The target was a bacteriophage protein from Enterobacteriaceae, or possibly one domain of it: MNRYEIVLTTTEYFNDKPVRAESVLYWRRYKSRKAAEHKAARMCETIAMKGSPVKYVTTAEVRP

The starting binder was a nanobody, numbered sequentially along its chain: QVQLVESGGGLVQPGGSLRLSCAASGFTFDEYSMYWVRQPPGKGLEWVSGIQNLGTSTIYADSVEGRFTIIRDNDKKMVYLQMTSLKTEDTAVYYCAKGIGGRGNKGLDYEGQGTQVTVSS

Folding the sequences together gives this model.
Amino acid sequence: MNRYEIVLTTTEYFNDKPVRAESVLYWRRYKSRKAAEHKAARMCETIAMKGSPVKYVTTAEVRP
Amino acid sequence: QVQLVESGGGLVQPGGSLRLSCAASGFTFDEYSMYWVRQPPGKGLEWVSGIQNLGTSTIYADSVEGRFTIIRDNDKKMVYLQMTSLKTEDTAVYYCAKGIGGRGNKGLDYEGQGTQVTVSS
Repeated sequence: MNRYEIVLTTTEYFNDKPVRAESVLYWRRYKSRKAAEHKAARMCETIAMKGSPVKYVTTAEVRP
Repeated sequence: QVQLVESGGGLVQPGGSLRLSCAASGFTFDEYSMYWVRQPPGKGLEWVSGIQNLGTSTIYADSVEGRFTIIRDNDKKMVYLQMTSLKTEDTAVYYCAKGIGGRGNKGLDYEGQGTQVTVSS
């Protein structure tokens, strides 16, 4: 049974101030915590472009 | 090797609509943000829109907010830009772009060849 889940949380920033956050469950589940943690690490990202007031920071965590 | 292939550009009148498509391959698509950028005639690249790796958050330049919609389909590895209420200042070559990934993201990793959008009476 695949028990490990990846939860992604994306925080929106406007002019470097957090304005909201939302979480979503990744569709795939994992049998191995190590495999889940590897995928989760690769899904973390910062989305920003020079000159834009908006930035997104996505973190990903394994549960349980 | 990363490939991004844009299509759907064309000539439209002001107030018109277009949908751009981007077919992606050569990388793990659901691990990267995707972007549309554009280059107006005689100008540098402008950021247009971006979308989070799972598609749950979108970002728009002020000049296109409310008129353009970015969409991704992770099953088909596609990105779209639905453009409405087009203006002459939207005239540009539009590029699909892959984000670099990671928390220290400082820009775009790869761009396609672009598709021309011309908005003219």

All structures and binding outcomes here were computed rather than measured.

For the binder carrying asparagine 53 to glutamine, the predicted association was strongly disfavored relative to the starting design, which remained the running best. Asn53 had hydrogen-bonded through its side chain to the backbone of target Met43, and through its own backbone to target Glu45, against which it also rested. Glutamine keeps the amide but adds a methylene, possibly overshooting Met43. The variant could not be placed reliably on the target, so its new contacts were unknown.

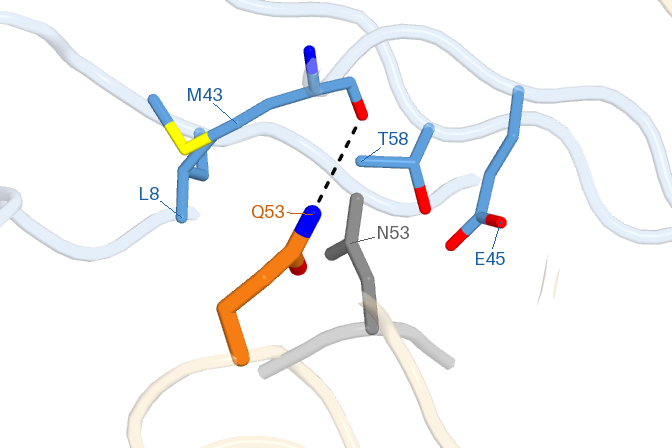
Asparagine 53 to glutamine, with the old side chain gray, the new one orange, and target Leu8, Met43, Glu45 and Thr58 blue. The close-ups each come from a single predicted structure, whose polar contacts are dashed; some don't hold up in repeat predictions, and the text doesn't count them.

Computationally, the binder carrying asparagine 53 to glycine bound far less favorably than the running best. No dependable pose emerged. Glycine has no side chain to reach the backbone of target Met43, and it may also have loosened the binder's loop.

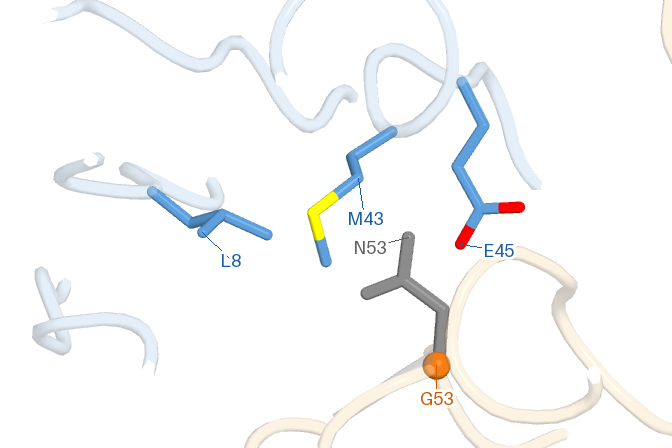
Asparagine 53 to glycine, overlaid on the earlier pose beside target Leu8, Met43 and Glu45.

Relative to the running best, the variant with arginine 103 to asparagine was predicted to bind much worse. Binder Arg103 had lain against target Cys44 and made a backbone hydrogen bond to target Thr46. Asparagine could in principle keep that bond, which suggested that the long side chain mattered, although the variant's placement was too uncertain to tell.

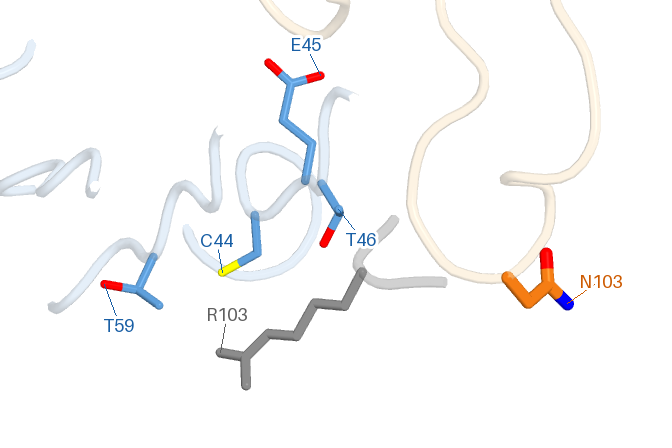
Arginine 103 to asparagine, overlaid on the earlier pose beside target Cys44, Glu45, Thr46 and Thr59.

The modelled outcome of asparagine 53 to valine was a large loss in engagement of the target. No clear binding arrangement was found. Valine is close to asparagine in size, but its branched, nonpolar side chain cannot hydrogen-bond to the backbone of target Met43, so filling the space was apparently not enough.

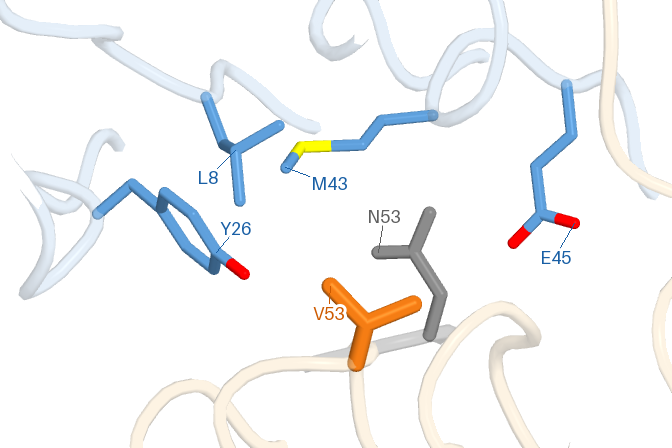
Asparagine 53 to valine, with target Leu8, Tyr26, Met43 and Glu45.

For glutamine 52 to phenylalanine together with glycine 102 to serine, the computed effect on binding was highly unfavorable. Binder Gln52 had only grazed target Leu8, Thr10, Glu45, Ile47 and Thr58, whereas binder Gly102 had formed backbone-to-backbone hydrogen bonds with target Cys44 and Thr46. Added bulk at either site could have been responsible, and there was no trustworthy pose to inspect.

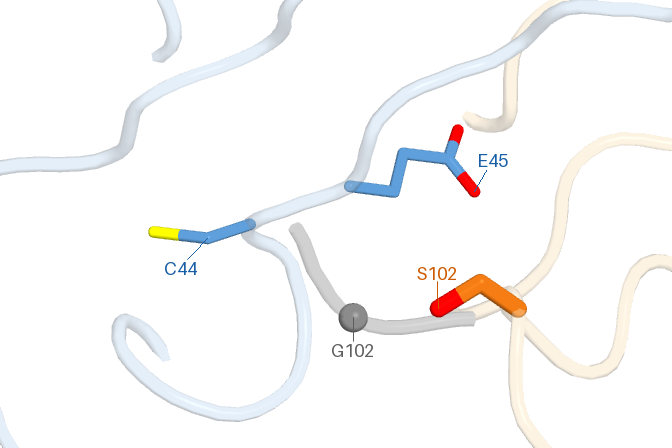
Glycine 102 to serine, overlaid on the earlier pose beside target Cys44 and Glu45.

With leucine 54 to asparagine, the modelled association was heavily disfavored relative to the running best. Binder Leu54 had nestled against target Leu8, Tyr26 and Met43, a largely hydrophobic patch. The new contacts could not be established, but burying an amide there would probably cost hydrogen bonds to water without replacing them.

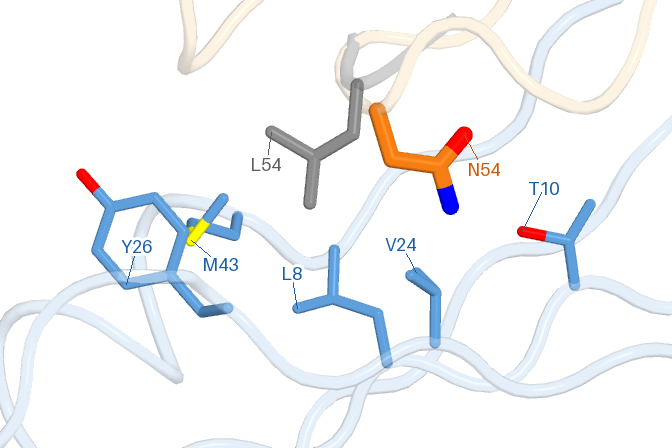
Leucine 54 to asparagine, overlaid on the earlier pose beside target Leu8, Tyr26 and Met43.

In the calculations, the binder carrying glycine 102 to isoleucine bound very poorly compared with the running best. Its position on the target was unresolved. Glycine's lack of a side chain probably let the binder's backbone approach target Cys44 and Thr46 closely enough to bond, an approach that bulky isoleucine could obstruct.

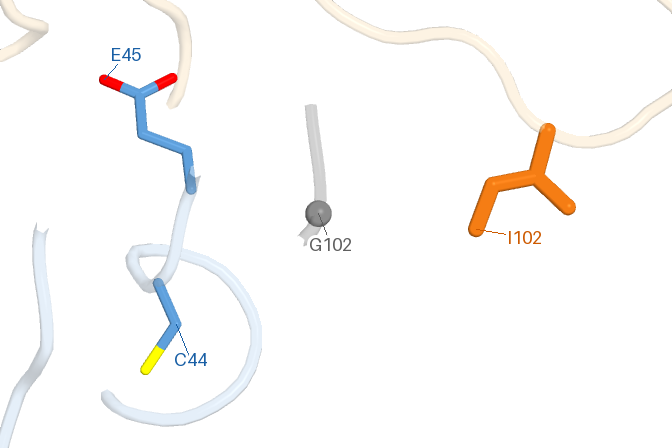
Glycine 102 to isoleucine, overlaid on the earlier pose beside target Cys44 and Glu45.

The variant combining asparagine 53 to glycine with arginine 103 to glycine was expected to bind far worse than the running best. It lacked side chains that had met target Met43, Cys44 and Glu45, and it found no reliable pose. Because glycine at binder position 53 had already been damaging alone, this said little about position 103.

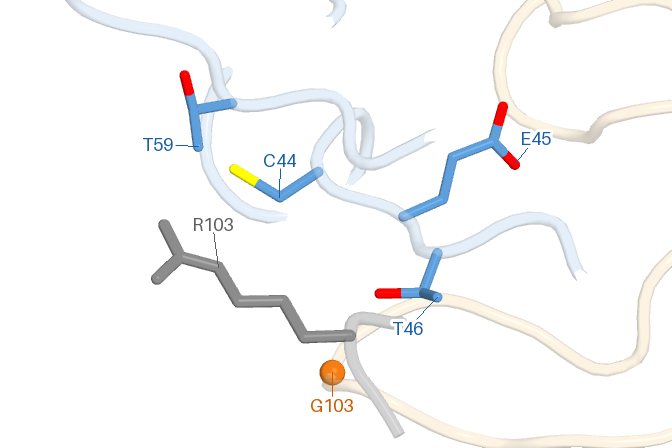
Arginine 103 to glycine, overlaid on the earlier pose beside target Cys44, Glu45, Thr46 and Thr59.

The predicted result of leucine 54 to tyrosine was a steep loss of binding. The complex was too uncertain to interpret in detail. Tyrosine offers plenty of nonpolar surface, but its long, rigid ring and hydroxyl may not have fitted where leucine had sat among target Leu8, Tyr26 and Met43.

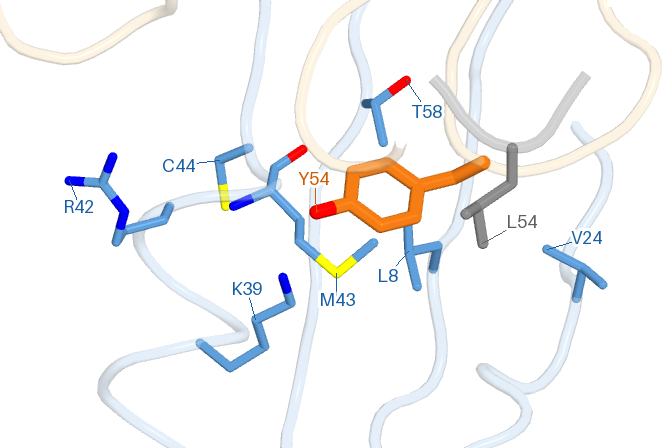
Leucine 54 to tyrosine, overlaid on the earlier pose beside target Leu8, Val24, Lys39, Arg42 and Met43.

Glutamine 52 to tyrosine, paired with asparagine 105 to lysine, had a strongly unfavorable computed effect on binding. Binder Asn105 had made no lasting contact, while binder Gln52 had sat close to the target surface, where a ring might not fit. That made position 52 the likelier cause, but the mutations were not separated and no firm pose was obtained.

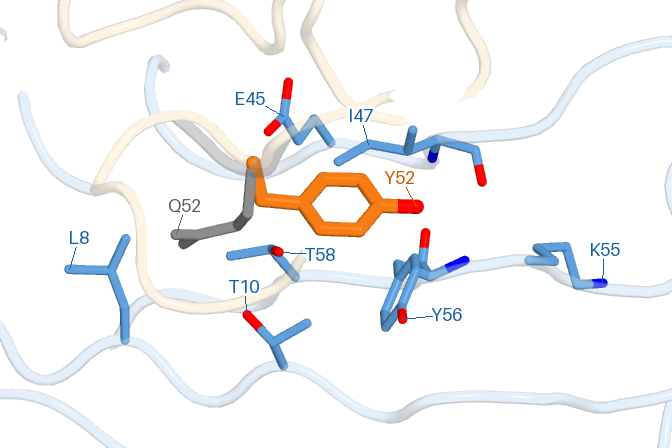
Glutamine 52 to tyrosine, overlaid on the earlier pose beside target Leu8, Thr10, Glu45, Ile47 and Thr58.

Relative to the running best, the variant with leucine 54 to isoleucine was predicted to bind far better, and it became the new running best. Binder Ile54 kept the contact with target Leu8, though in this model not those with Tyr26 and Met43. Nearby, binder Gln52 gained hydrogen bonds to target Thr10 and Thr58, while binder Ser33 lost its side-chain bond to target Glu45. Isoleucine matches leucine in size and nonpolar character but branches nearer the backbone, which may have seated the loop so that Gln52 could reach both threonines.

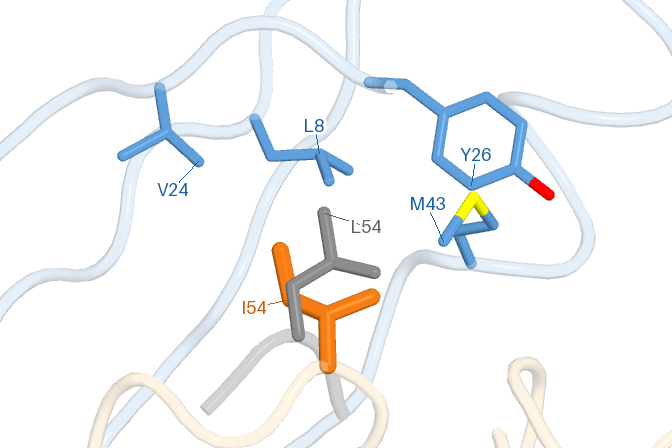
Leucine 54 to isoleucine, with target Leu8, Val24, Tyr26 and Met43.

When asparagine 53 to isoleucine was added to the Ile54 binder, the predicted association was strongly disfavored relative to the running best. No convincing pose remained. Like valine, isoleucine has no polar group for the backbone of target Met43, so the chemistry that suited binder position 54 seemed unsuited to its neighbor.

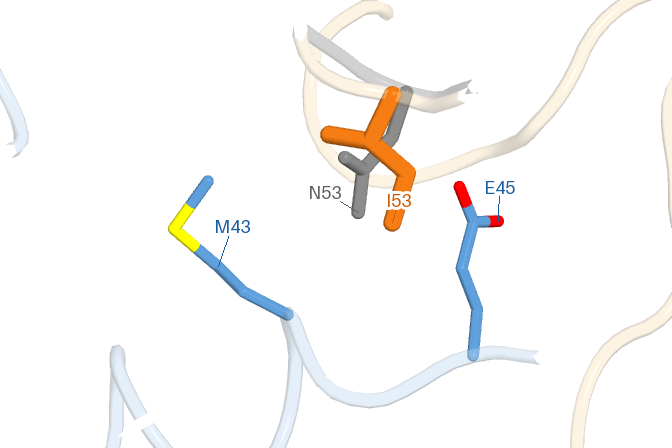
Asparagine 53 to isoleucine, overlaid on the earlier pose beside target Met43 and Glu45.

Computationally, the binder carrying glutamine 52 to glutamate bound much less favorably than the running best. The amide of Gln52 had bonded to target Thr10 and Thr58. Glutamate has nearly the same shape, but cannot donate a side-chain hydrogen bond and would bring a negative charge near target Glu45. Either could explain the loss, although the variant's geometry was undetermined.

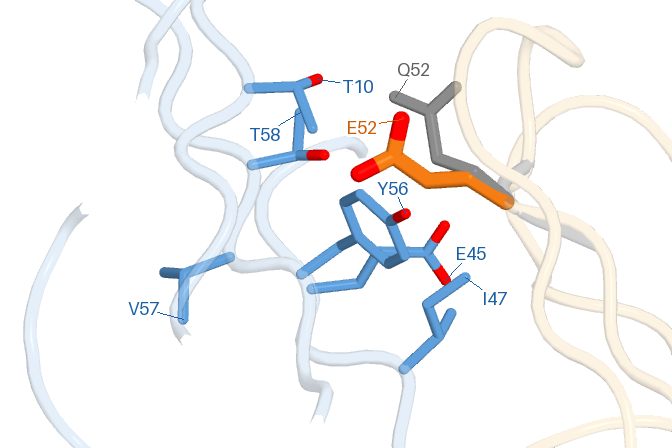
Glutamine 52 to glutamate, overlaid on the earlier pose beside target Thr10, Glu45 and Thr58.

The variant with glycine 104 to serine and lysine 106 to tyrosine was predicted to bind better than the running best, and both mutations were carried forward alongside Ile54. Binder position 104 only brushed target Thr46, before and after. Binder Lys106 had had no steady partner, whereas Tyr106 rested against target Ala48, whose methyl group suits an aromatic face. Elsewhere, binder Ser33 regained its bond to target Glu45 and met target Ile47, and binder Tyr35 bonded to the backbone of target Ala48. The new packing plausibly helped, but neither mutation was tested alone.

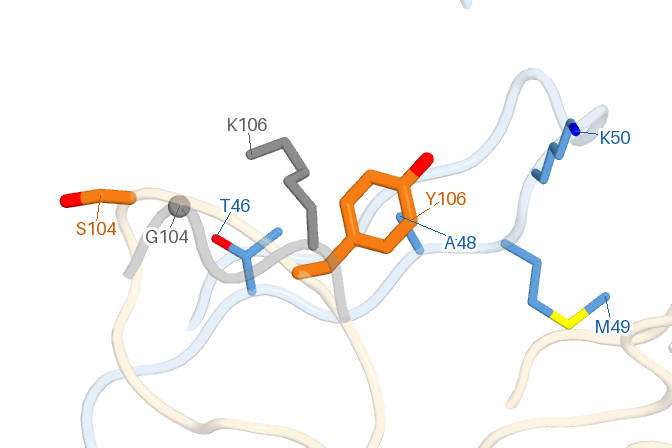
Glycine 104 to serine and lysine 106 to tyrosine, with target Thr46, Ala48, Met49 and Lys50.

The modelled outcome of glutamine 52 to histidine was a large loss in engagement. The variant could not be positioned with confidence. Histidine can both donate and accept hydrogen bonds, but its stiff ring probably could not reach target Thr10 and Thr58 as the flexible glutamine had.

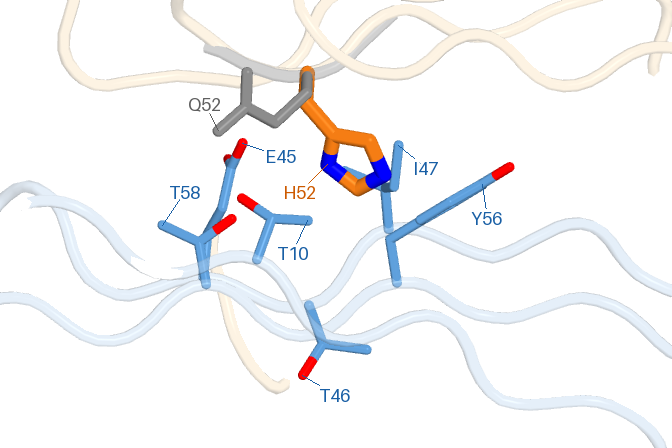
Glutamine 52 to histidine, overlaid on the earlier pose beside target Thr10, Glu45, Ile47 and Thr58.

For asparagine 53 to lysine with threonine 56 to glutamine, the computed effect on binding was severely unfavorable. Binder Asn53 had held target Met43 and Glu45, and binder Thr56 had leaned on target Val24; what replaced these contacts was unclear. Earlier variants suggested that losing Asn53 was sufficient, leaving the tolerance of position 56 unknown.

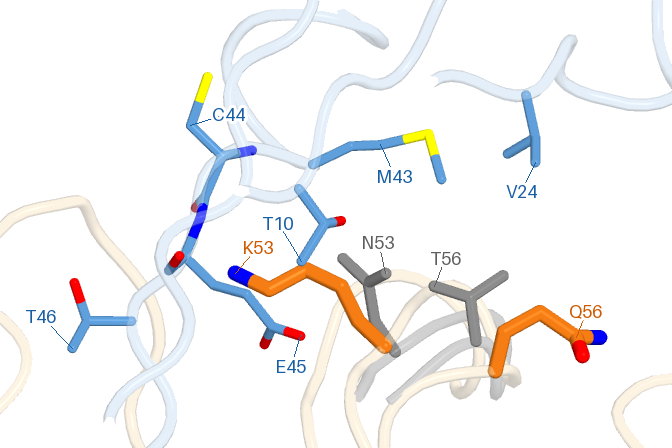
Asparagine 53 to lysine and threonine 56 to glutamine, overlaid on the earlier pose beside target Val24, Met43 and Glu45.

For asparagine 53 to glycine, now in the binder carrying Ile54, Ser104 and Tyr106, the predicted association was strongly disfavored relative to the running best. This time the pose could be read. Binder Gly53 kept the backbone hydrogen bond to target Glu45, but lost the packing against it and the bond to target Met43. Farther away, binder Tyr35 lost its bond to target Ala48, and binder Arg103 lost contact with target Thr59. The asparagine side chain therefore seemed to steady the interface well beyond its own partners.

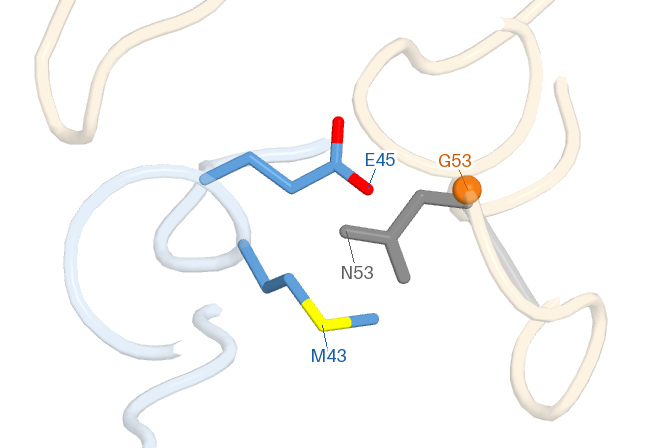
Asparagine 53 to glycine, with target Met43 and Glu45.

The best design overall carried leucine 54 to isoleucine, glycine 104 to serine and lysine 106 to tyrosine. It was predicted to bind far better than the start, with a confidently modelled interface.

Its sequence was: QVQLVESGGGLVQPGGSLRLSCAASGFTFDEYSMYWVRQPPGKGLEWVSGIQNIGTSTIYADSVEGRFTIIRDNDKKMVYLQMTSLKTEDTAVYYCAKGIGGRSNYGLDYEGQGTQVTVSS

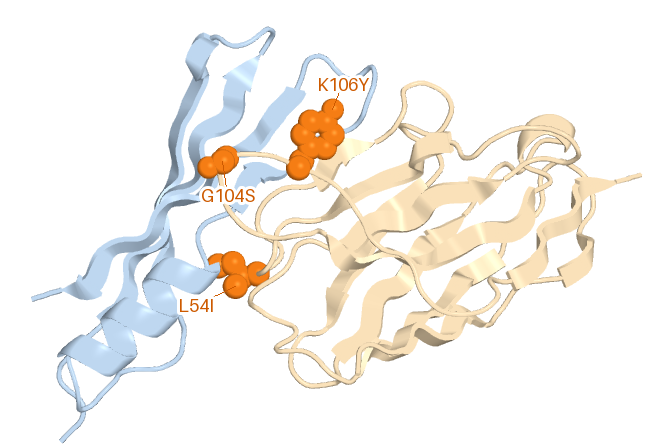
The whole final complex, with the target pale blue, the binder pale orange, and the side chains that differ from the start as orange spheres.

Against this target, the predictions favored a closely fitted trio at binder positions 52 to 54. Position 52 called for glutamine's neutral, flexible amide, bonding to target Thr10 and Thr58. Position 53 called for asparagine's shorter amide, reaching the backbone of target Met43. Position 54 suited a medium-sized aliphatic side chain, with isoleucine ahead of leucine and lying against target Leu8 and Tyr26 in the final model. The predictions also favored keeping binder Gly102 and Arg103 along target Cys44 to Thr46, and adding Ser104 and Tyr106 to the binder as a pair, with the ring against target Ala48.

Around this core lay contacts from positions that were never varied. Acidic binder Asp30 and Glu31 formed salt bridges with target Lys39, and Glu31 also with target Arg42. Hydrophobic binder Trp47 and Ile59 covered target Met49, while binder Ser33 and Tyr35 supplied hydrogen bonds to target Glu45 and Ala48, respectively.

In the binder, the predictions argued against glutamate or histidine at position 52, every replacement tried at 53, asparagine or tyrosine at 54, isoleucine's bulk at 102, and shortening Arg103 to asparagine. Phenylalanine or tyrosine at 52, serine at 102 and glycine at 103 were also suspect, though each was seen only alongside another mutation.